# Designing an antibody Fv against a DUF4250 protein

The target is a DUF4250 domain-containing protein from Bacteroidales, and the sequence used here may be just one domain of it.

Target sequence: MLPEIKGEKYMTVLPEDPMILFSFINTKLRDNYVSLDELCDDMHISKADLVAKLGSVGFEYNPQQNKFW

The site is a largely helical surface with adjoining loops and strands. The binder is an antibody Fv.

Starting design: VH: QVQLVQSGAEVKKPGSSVKVSCKASGGTSSDIPIHWVRQAPGQGLEWMGIISISKGIIYYNQRFKGRVTITADESTSTAYMELSSLRSEDTAVYYCARPGEDDYNVFILGVWGQGTLVTVSS VL: DIVMTQTPLSLSVTPGQPASISCRSSQSIPEIDGIKFLHWYLQKPGQSPQLLIYEVSNRASGVPDRFSGSGSGTDFTLKISRVEAEDVGVYYCMQVFQMPPTFGQGTKLEIK

Predicted complex (target, then binder):
Amino acid sequence: MLPEIKGEKYMTVLPEDPMILFSFINTKLRDNYVSLDELCDDMHISKADLVAKLGSVGFEYNPQQNKFW
Amino acid sequence: QVQLVQSGAEVKKPGSSVKVSCKASGGTSSDIPIHWVRQAPGQGLEWMGIISISKGIIYYNQRFKGRVTITADESTSTAYMELSSLRSEDTAVYYCARPGEDDYNVFILGVWGQGTLVTVSS
Amino acid sequence: DIVMTQTPLSLSVTPGQPASISCRSSQSIPEIDGIKFLHWYLQKPGQSPQLLIYEVSNRASGVPDRFSGSGSGTDFTLKISRVEAEDVGVYYCMQVFQMPPTFGQGTKLEIK
Repeated sequence: MLPEIKGEKYMTVLPEDPMILFSFINTKLRDNYVSLDELCDDMHISKADLVAKLGSVGFEYNPQQNKFW
Repeated sequence: QVQLVQSGAEVKKPGSSVKVSCKASGGTSSDIPIHWVRQAPGQGLEWMGIISISKGIIYYNQRFKGRVTITADESTSTAYMELSSLRSEDTAVYYCARPGEDDYNVFILGVWGQGTLVTVSS
Repeated sequence: DIVMTQTPLSLSVTPGQPASISCRSSQSIPEIDGIKFLHWYLQKPGQSPQLLIYEVSNRASGVPDRFSGSGSGTDFTLKISRVEAEDVGVYYCMQVFQMPPTFGQGTKLEIK
């Protein structure tokens, strides 16, 4: 039986705390992704929700540096 | 090469306040957050809070909320921790710490200050 | 808060012998997409803590390969394959999965 990949139907569990989430996302952007769009698509994360959550505590995405700042 | 240099030891009376400074030097970015961690004599480590110097974004350990104020001065790359209404159990070494250079994981504390002993006694 | 419990609280080791330090969490510490949320620090006598192992098993820069870390869920272990005199100090685990970050109470390693 071939493994069935259901990535589009599964959401990655994310850290709840915004500062820990900030740390987690920036680490993934540095190590695994060239853009926030690529990260959100691959990890099945709502970009709008992520940007809103990190933005609510003062962090904004900088595409030139590929990190939240 | 990044260093954290803290202000000197202090002796305080109960009910007063103390403000400890932590100056970052040798690094290339002021957007790296500074953590505060304390250690009572003969005891373990206790996390107090974190500040982003450039953004002023602050999280406190709720145990200290109301008595701890963490601030920063971006122009001098200095973070401050002020603890008010001091009690004898606040006697501790207070450390600042931060991620190493190029660490995006801000909770991996690769750089530590030398510590500041605060003694609270009558 | 997640409570981190270290065992033993103290150990005395003959140089060249192995040492093992356990860290147990009151809640599971998950791995999320390859990111791990447990680190180890060493505080040598009279010094500030220093990073030893990050993300369960990765040695910090300059840390000898006789140090290794492992574990998942609620159980984490730091091992020293052959203890040397410069390894004396207090070892702390730290979880950073849930605010506030919390440390274990420490394990003091002494040379017998």

Binder residues carry H: for the heavy chain or L: for the light chain, and target residues have no prefix. Numbering is sequential along each chain. The site centres on the helical stretch from P18 to R30, flanked by V13, L14, P15 and M43 toward the light chain and by G58, F59, K67 and W69 toward the heavy chain.

All structures and outcomes here come from computation, and none is measured by experiment. Each design makes one change to the current lead, the best design so far.

## H:F107V

With H:F107V, in CDR-H3, predicted affinity is lower than for the starting design. The phenylalanine lies against M19, I20 and S23 on the central helix, whereas valine only grazes them. H:V106 and L:M99 pick up contact with M19, but H:Y59 loses it, and H:I57 comes away from G58 and F59. Valine is probably too short to fill the space of the ring.

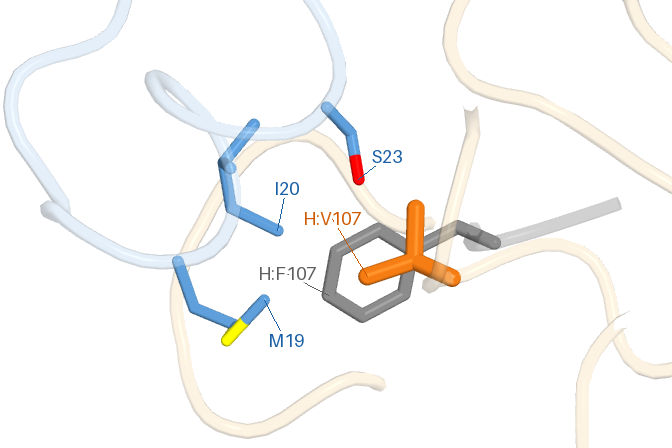
H:F107V beside M19, I20 and S23, with the old side chain in gray, the new one in orange and target residues in blue. In every panel, a dashed line is a polar contact in that particular model; the text goes by what most predictions agree on, which may be fewer bonds.

## H:Y104P

The CDR-H3 change H:Y104P improves the modelled interface and becomes the current lead. Tyrosine rests against N26, R30 and K67. Proline keeps N26 and R30 and trades K67 for T27, while H:I50 loosens from M19. Its compact ring may fit the helix surface well, and its restricted backbone may help hold the loop in shape.

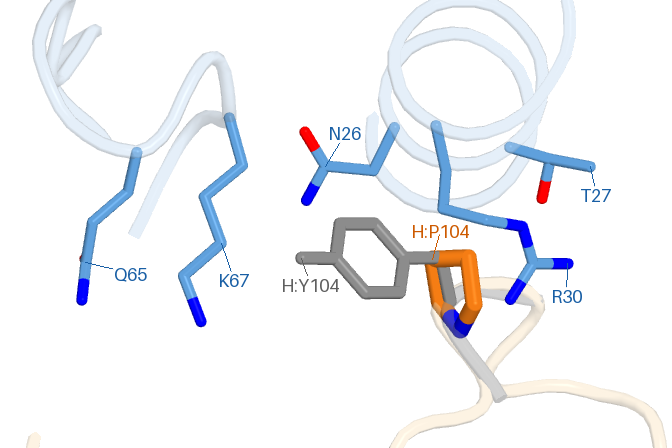
H:Y104P with target residues N26, T27, R30 and K67.

## L:Q98V

L:Q98V, in CDR-L3, is expected to hurt and is dropped. Glutamine only brushes I20, and valine makes no lasting contact with the target. Elsewhere H:S52 meets W69, and L:D33 loses its packing against K28. These small shifts do not clearly explain the result.

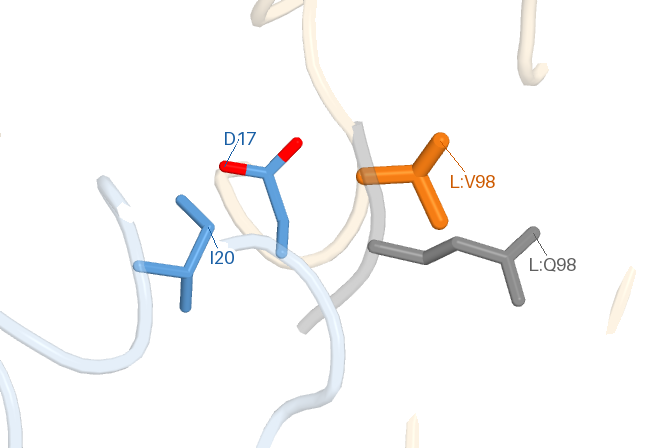
L:Q98V near D17 and I20 of the target.

## L:D33P

Introducing L:D33P into CDR-L1 is predicted to destabilize the complex severely. Aspartate sits against K28 and M43, and forms both a salt bridge and a backbone hydrogen bond with K28. Proline retains only the backbone bond.

The neighbouring L:I32 also loses V13 and P15, and H:D102 loses its backbone hydrogen bond to R30. New contacts from L:F97 to L14 and P15, and from H:I50 to M19, do not compensate. Such widespread effects suggest that proline distorts the loop and shifts how the Fv sits.

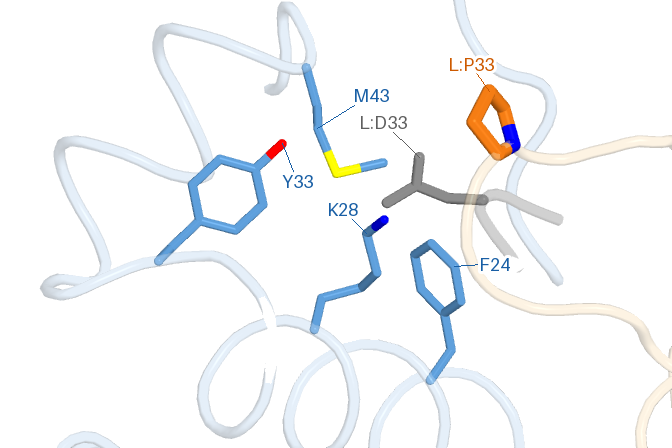
L:D33P among target residues F24, K28, Y33 and M43.

## H:F107N

The modelled interface deteriorates sharply with H:F107N. Asparagine scarcely reaches M19, I20 and S23, which the phenylalanine covers. H:V106 again gains M19, but H:I57 loses G58 and F59, and L:I32 loses V13. Both smaller replacements fare worse than phenylalanine, so this patch appears to need hydrophobic bulk. A polar amide is also a poor partner for methionine and isoleucine.

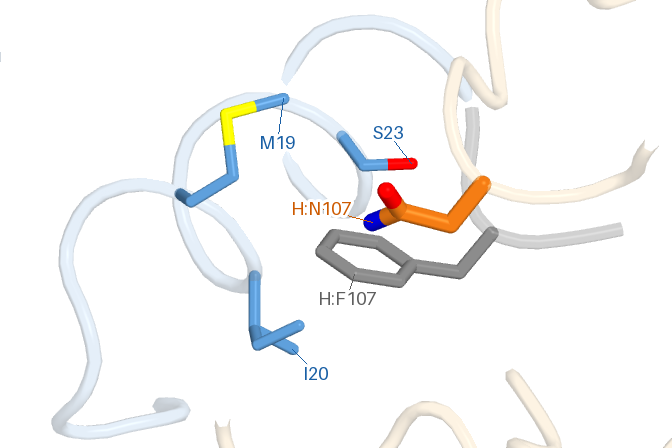
H:F107N facing the target's M19, I20 and S23.

## L:D33N

L:D33N leaves predicted affinity about the same, and the lead keeps aspartate. The neutral amide replaces the salt bridge to K28 with a hydrogen bond. It preserves the backbone bond and the contacts with K28 and M43, and adds F24. The negative charge therefore seems dispensable when a similarly shaped residue takes its place.

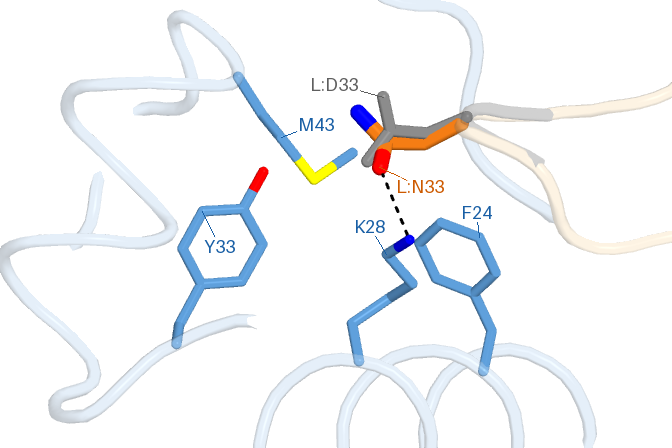
L:D33N with F24, K28, Y33 and M43 of the target.

## H:S52V

In CDR-H2, H:S52V is predicted to boost binding and joins H:Y104P in the current lead. Serine has no consistent target contact, while valine settles against W69. H:K55 also gains a hydrogen bond to the backbone of G58. A nonpolar side chain probably suits the broad tryptophan ring better than a small hydroxyl-bearing one does.

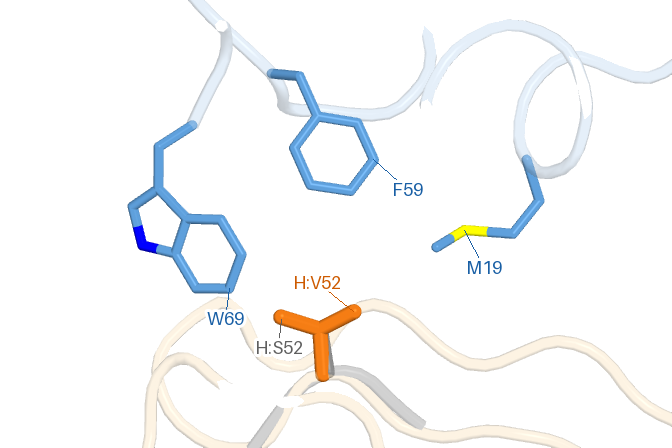
H:S52V alongside target residues M19, F59 and W69.

## H:D31V

In CDR-H1, H:D31V is predicted to diminish binding and is not kept. In the current lead the aspartate simply rests on W69, and valine does likewise. The losses lie elsewhere: H:V52 leaves W69, H:N105 loses its backbone hydrogen bond to T27, and H:V106 no longer presses on S23. The cost may thus come indirectly, from a shift in the other heavy-chain loops.

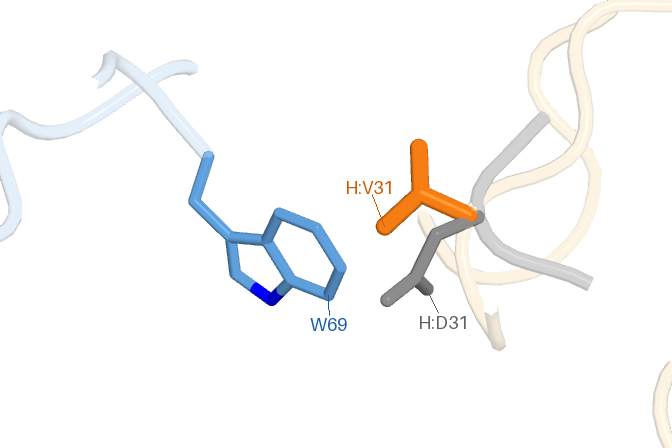
H:D31V next to the target's W69.

## H:I32Y

H:I32Y makes little difference to the modelled interface, so the lead stands. This CDR-H1 isoleucine only skims W69, and tyrosine finds no stable contact. The larger side chain presumably points where it neither helps nor obstructs.

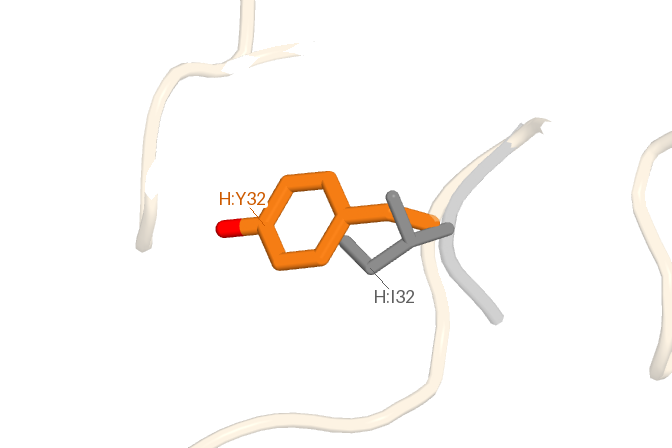
H:I32Y, with no target residue close enough to be drawn.

## L:I32W

Predicted affinity is much lower with L:I32W. The CDR-L1 isoleucine fits a hydrophobic patch formed by V13, L14, P15 and F24. Tryptophan keeps most of these but exchanges P15 for M43. Meanwhile L:I35 gains T27, and H:V106 loses its packing on S23. The contacts alone do not account for so large a drop, though the rigid indole may be too bulky for this patch.

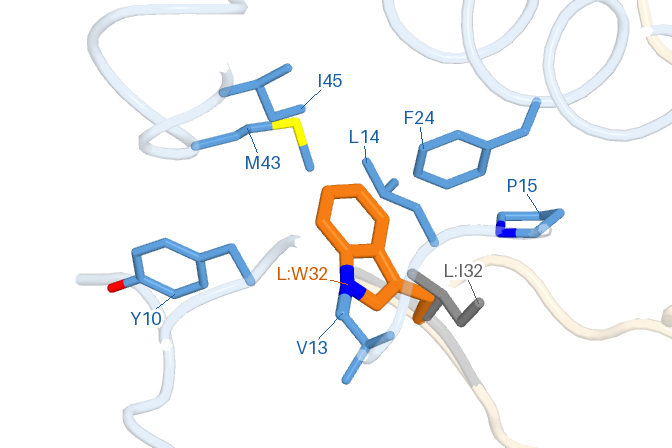
L:I32W amid target residues including V13, L14, P15, F24 and M43.

## H:Y59H

The CDR-H2 change H:Y59H is expected neither to help nor to hurt, and tyrosine stays. Histidine preserves the contact with M19 and adds a hydrogen bond to D17. The new bond may only repay the cost of taking these polar groups out of water.

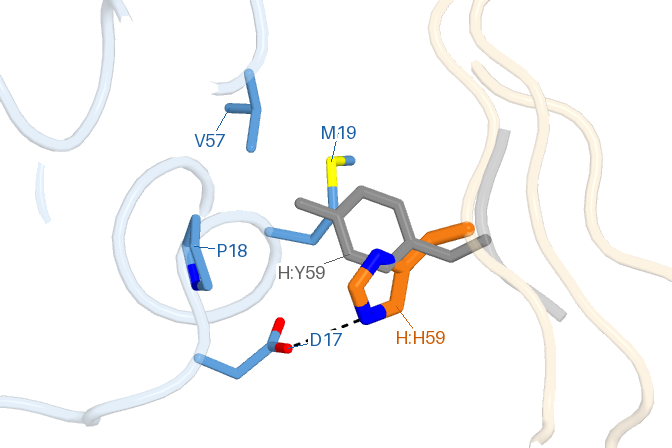
H:Y59H near the target's D17, P18, M19 and V57.

## L:D33A

With L:D33A, the predicted stability of the complex is essentially unchanged, and the change is not adopted. Alanine gives up the salt bridge and packing with K28, but keeps the backbone hydrogen bond and M43, and touches F24. Since alanine is tolerated, lost charge is unlikely to explain the proline result. The shape of the loop backbone probably matters more.

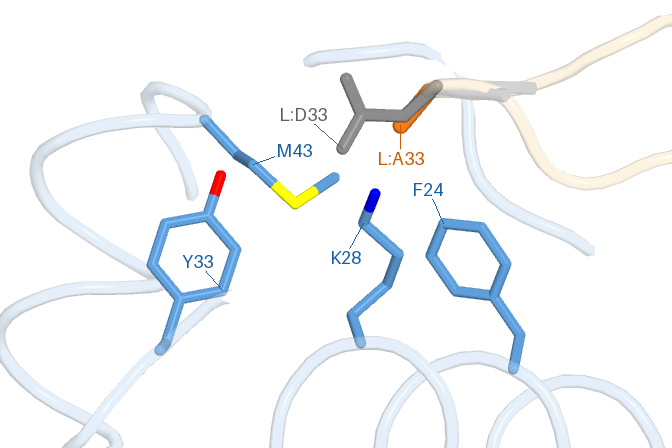
L:D33A beside target residues F24, K28, Y33 and M43.

## H:V52L

Predicted binding holds level with H:V52L, so the lead retains valine. Leucine extends beyond W69 to M19, F22 and F59, while H:V106 loses its packing against S23. Either aliphatic residue seems to serve here, and touching more of the target brings no clear advantage.

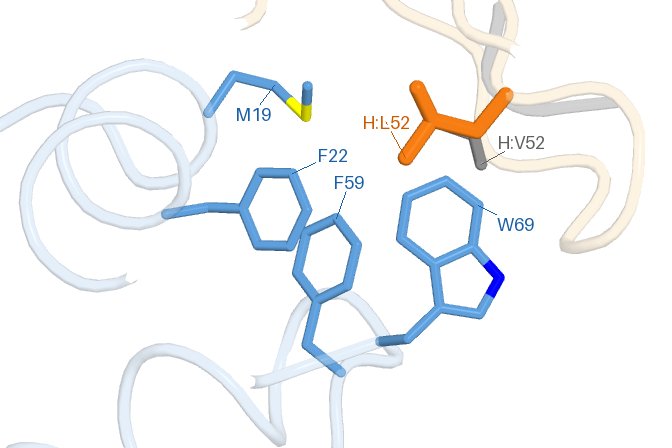
H:V52L with M19, F22, F59 and W69 of the target.

## H:K55F

H:K55F, in CDR-H2, is predicted to diminish binding greatly. Lysine lies along W69 and donates hydrogen bonds to the backbone of G58 and W69. Phenylalanine still meets W69 but has no side-chain donor. Losing these bonds is the likely cause, as an aromatic ring cannot stand in for an amine that pairs with backbone carbonyls.

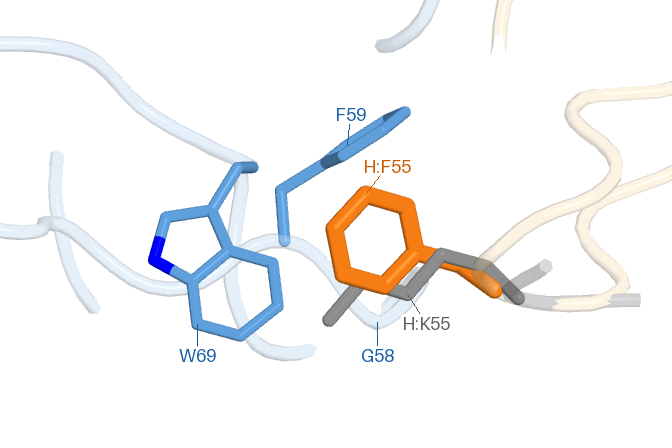
H:K55F by target residues G58, F59 and W69.

## H:I50D

The modelled interface deteriorates with H:I50D. This CDR-H2 isoleucine makes only glancing contact with M19, and aspartate makes none that persists. H:P33 gains M19 and H:D103 forms a salt bridge with R30, but H:V52 loses W69 and H:N105 loses its backbone bond to T27. A charge in this fairly nonpolar setting may disturb the surrounding loops.

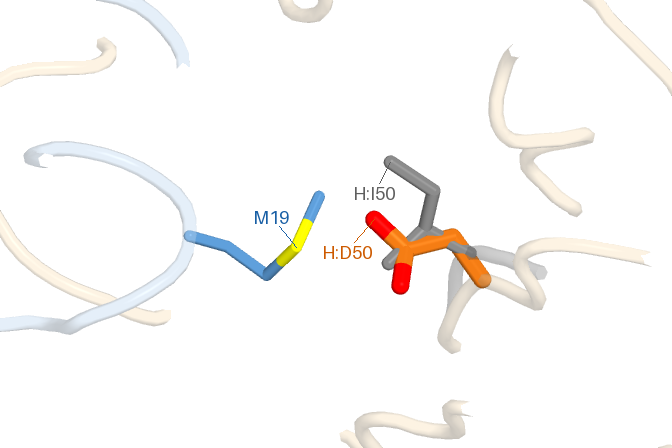
H:I50D and the target's M19.

## L:I32V

L:I32V has no clear effect on predicted affinity, and isoleucine remains. Valine keeps F24 but falls short of V13, L14 and P15, while L:F97 takes up contact with L14. Taken with the tryptophan result, this suggests that the position tolerates a little less volume far better than much more.

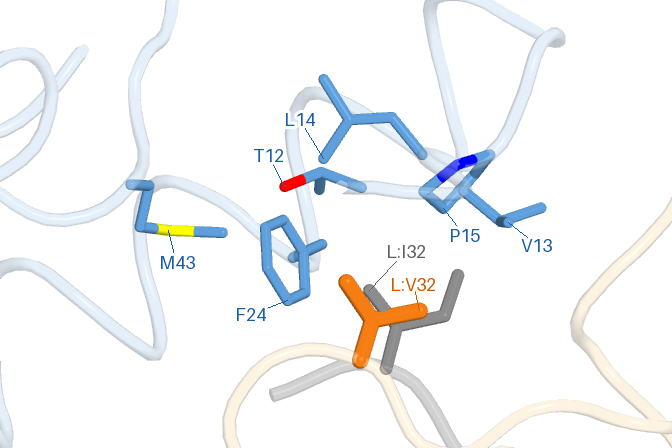
L:I32V with target residues including V13, L14, P15 and F24.

## L:D33N with H:V52 in place

Repeated on the lead that now carries H:S52V, L:D33N again leaves the modelled interface about as good and is not kept. Asparagine retains the backbone bond to K28 and the contacts with K28 and M43. The salt bridge goes, a hydrogen bond to the target's Y33 appears, and L:I35 gains T27. The amide finds a different partner this time with the same outcome, suggesting that neither side-chain bond is decisive.

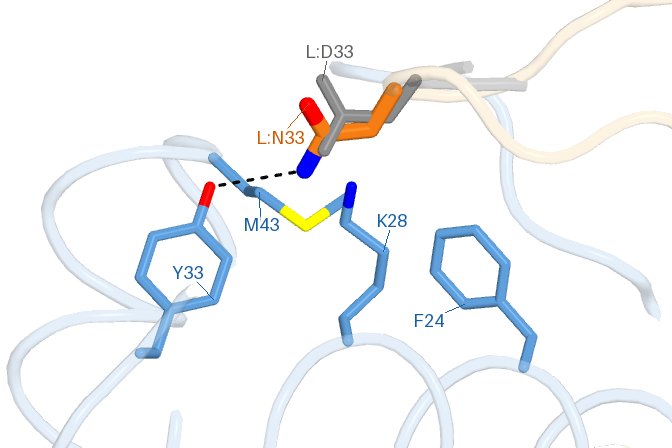
L:D33N next to the target's F24, K28, Y33 and M43.

## H:P33I

H:P33I, in CDR-H1, is predicted to stabilize the complex and enters the current lead. Proline has no sustained target contact, whereas isoleucine reaches W69. Around it, H:D31 regains the salt bridge to K67 seen in the starting design, and H:V52 and H:K55 both meet F59. Added nonpolar surface and a less constrained backbone may each help the loops close around this patch.

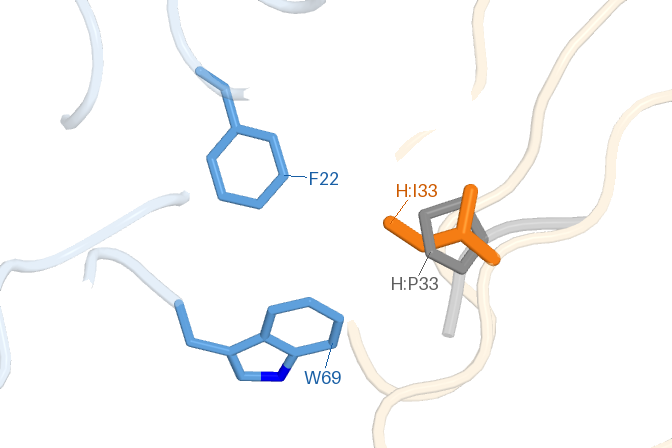
H:P33I with target residues F22 and W69.

## The resulting design

The best design carries H:Y104P, H:S52V and H:P33I. Its predicted affinity is much higher than that of the starting design, and its interface is modelled with confidence.

Final sequence: VH: QVQLVQSGAEVKKPGSSVKVSCKASGGTSSDIIIHWVRQAPGQGLEWMGIIVISKGIIYYNQRFKGRVTITADESTSTAYMELSSLRSEDTAVYYCARPGEDDPNVFILGVWGQGTLVTVSS VL: DIVMTQTPLSLSVTPGQPASISCRSSQSIPEIDGIKFLHWYLQKPGQSPQLLIYEVSNRASGVPDRFSGSGSGTDFTLKISRVEAEDVGVYYCMQVFQMPPTFGQGTKLEIK

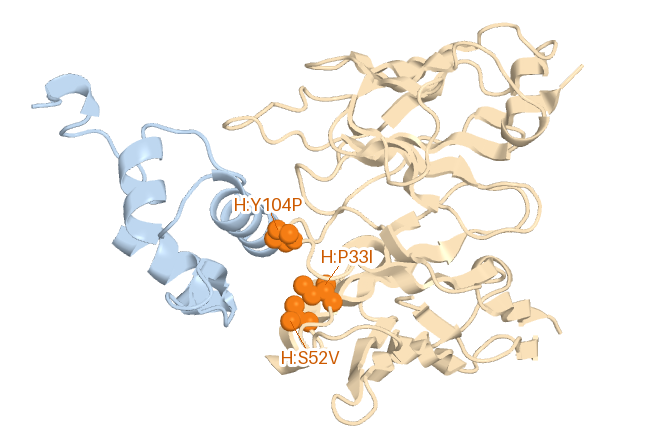
The whole final complex, with the target in pale blue, the binder in pale orange and the side chains that differ from the start as orange spheres.

## What this target wants from a binder

On the central helix, the predictions favor a large hydrophobic ring at H:107 over M19, I20 and S23, and proline at H:104 against N26, T27 and R30. Hydrogen bonds from H:D102, H:N105 and H:V106 run along the same helix.

Around W69 and F59, they favor aliphatic side chains: isoleucine at H:33 and valine or leucine at H:52. Lysine at H:55 supplies hydrogen bonds to the target backbone, and aspartate at H:31 can pair with K67.

On the light chain, they favor isoleucine or valine at L:32 against F24. Aspartate, asparagine and alanine all serve at L:33, where the salt bridge to K28 appears optional.

The changes most clearly disfavored are asparagine at H:107, phenylalanine at H:55, tryptophan at L:32 and proline at L:33. Valine at H:107, H:31 or L:98 and aspartate at H:50 are also expected to hurt, so even positions with little direct contact deserve care.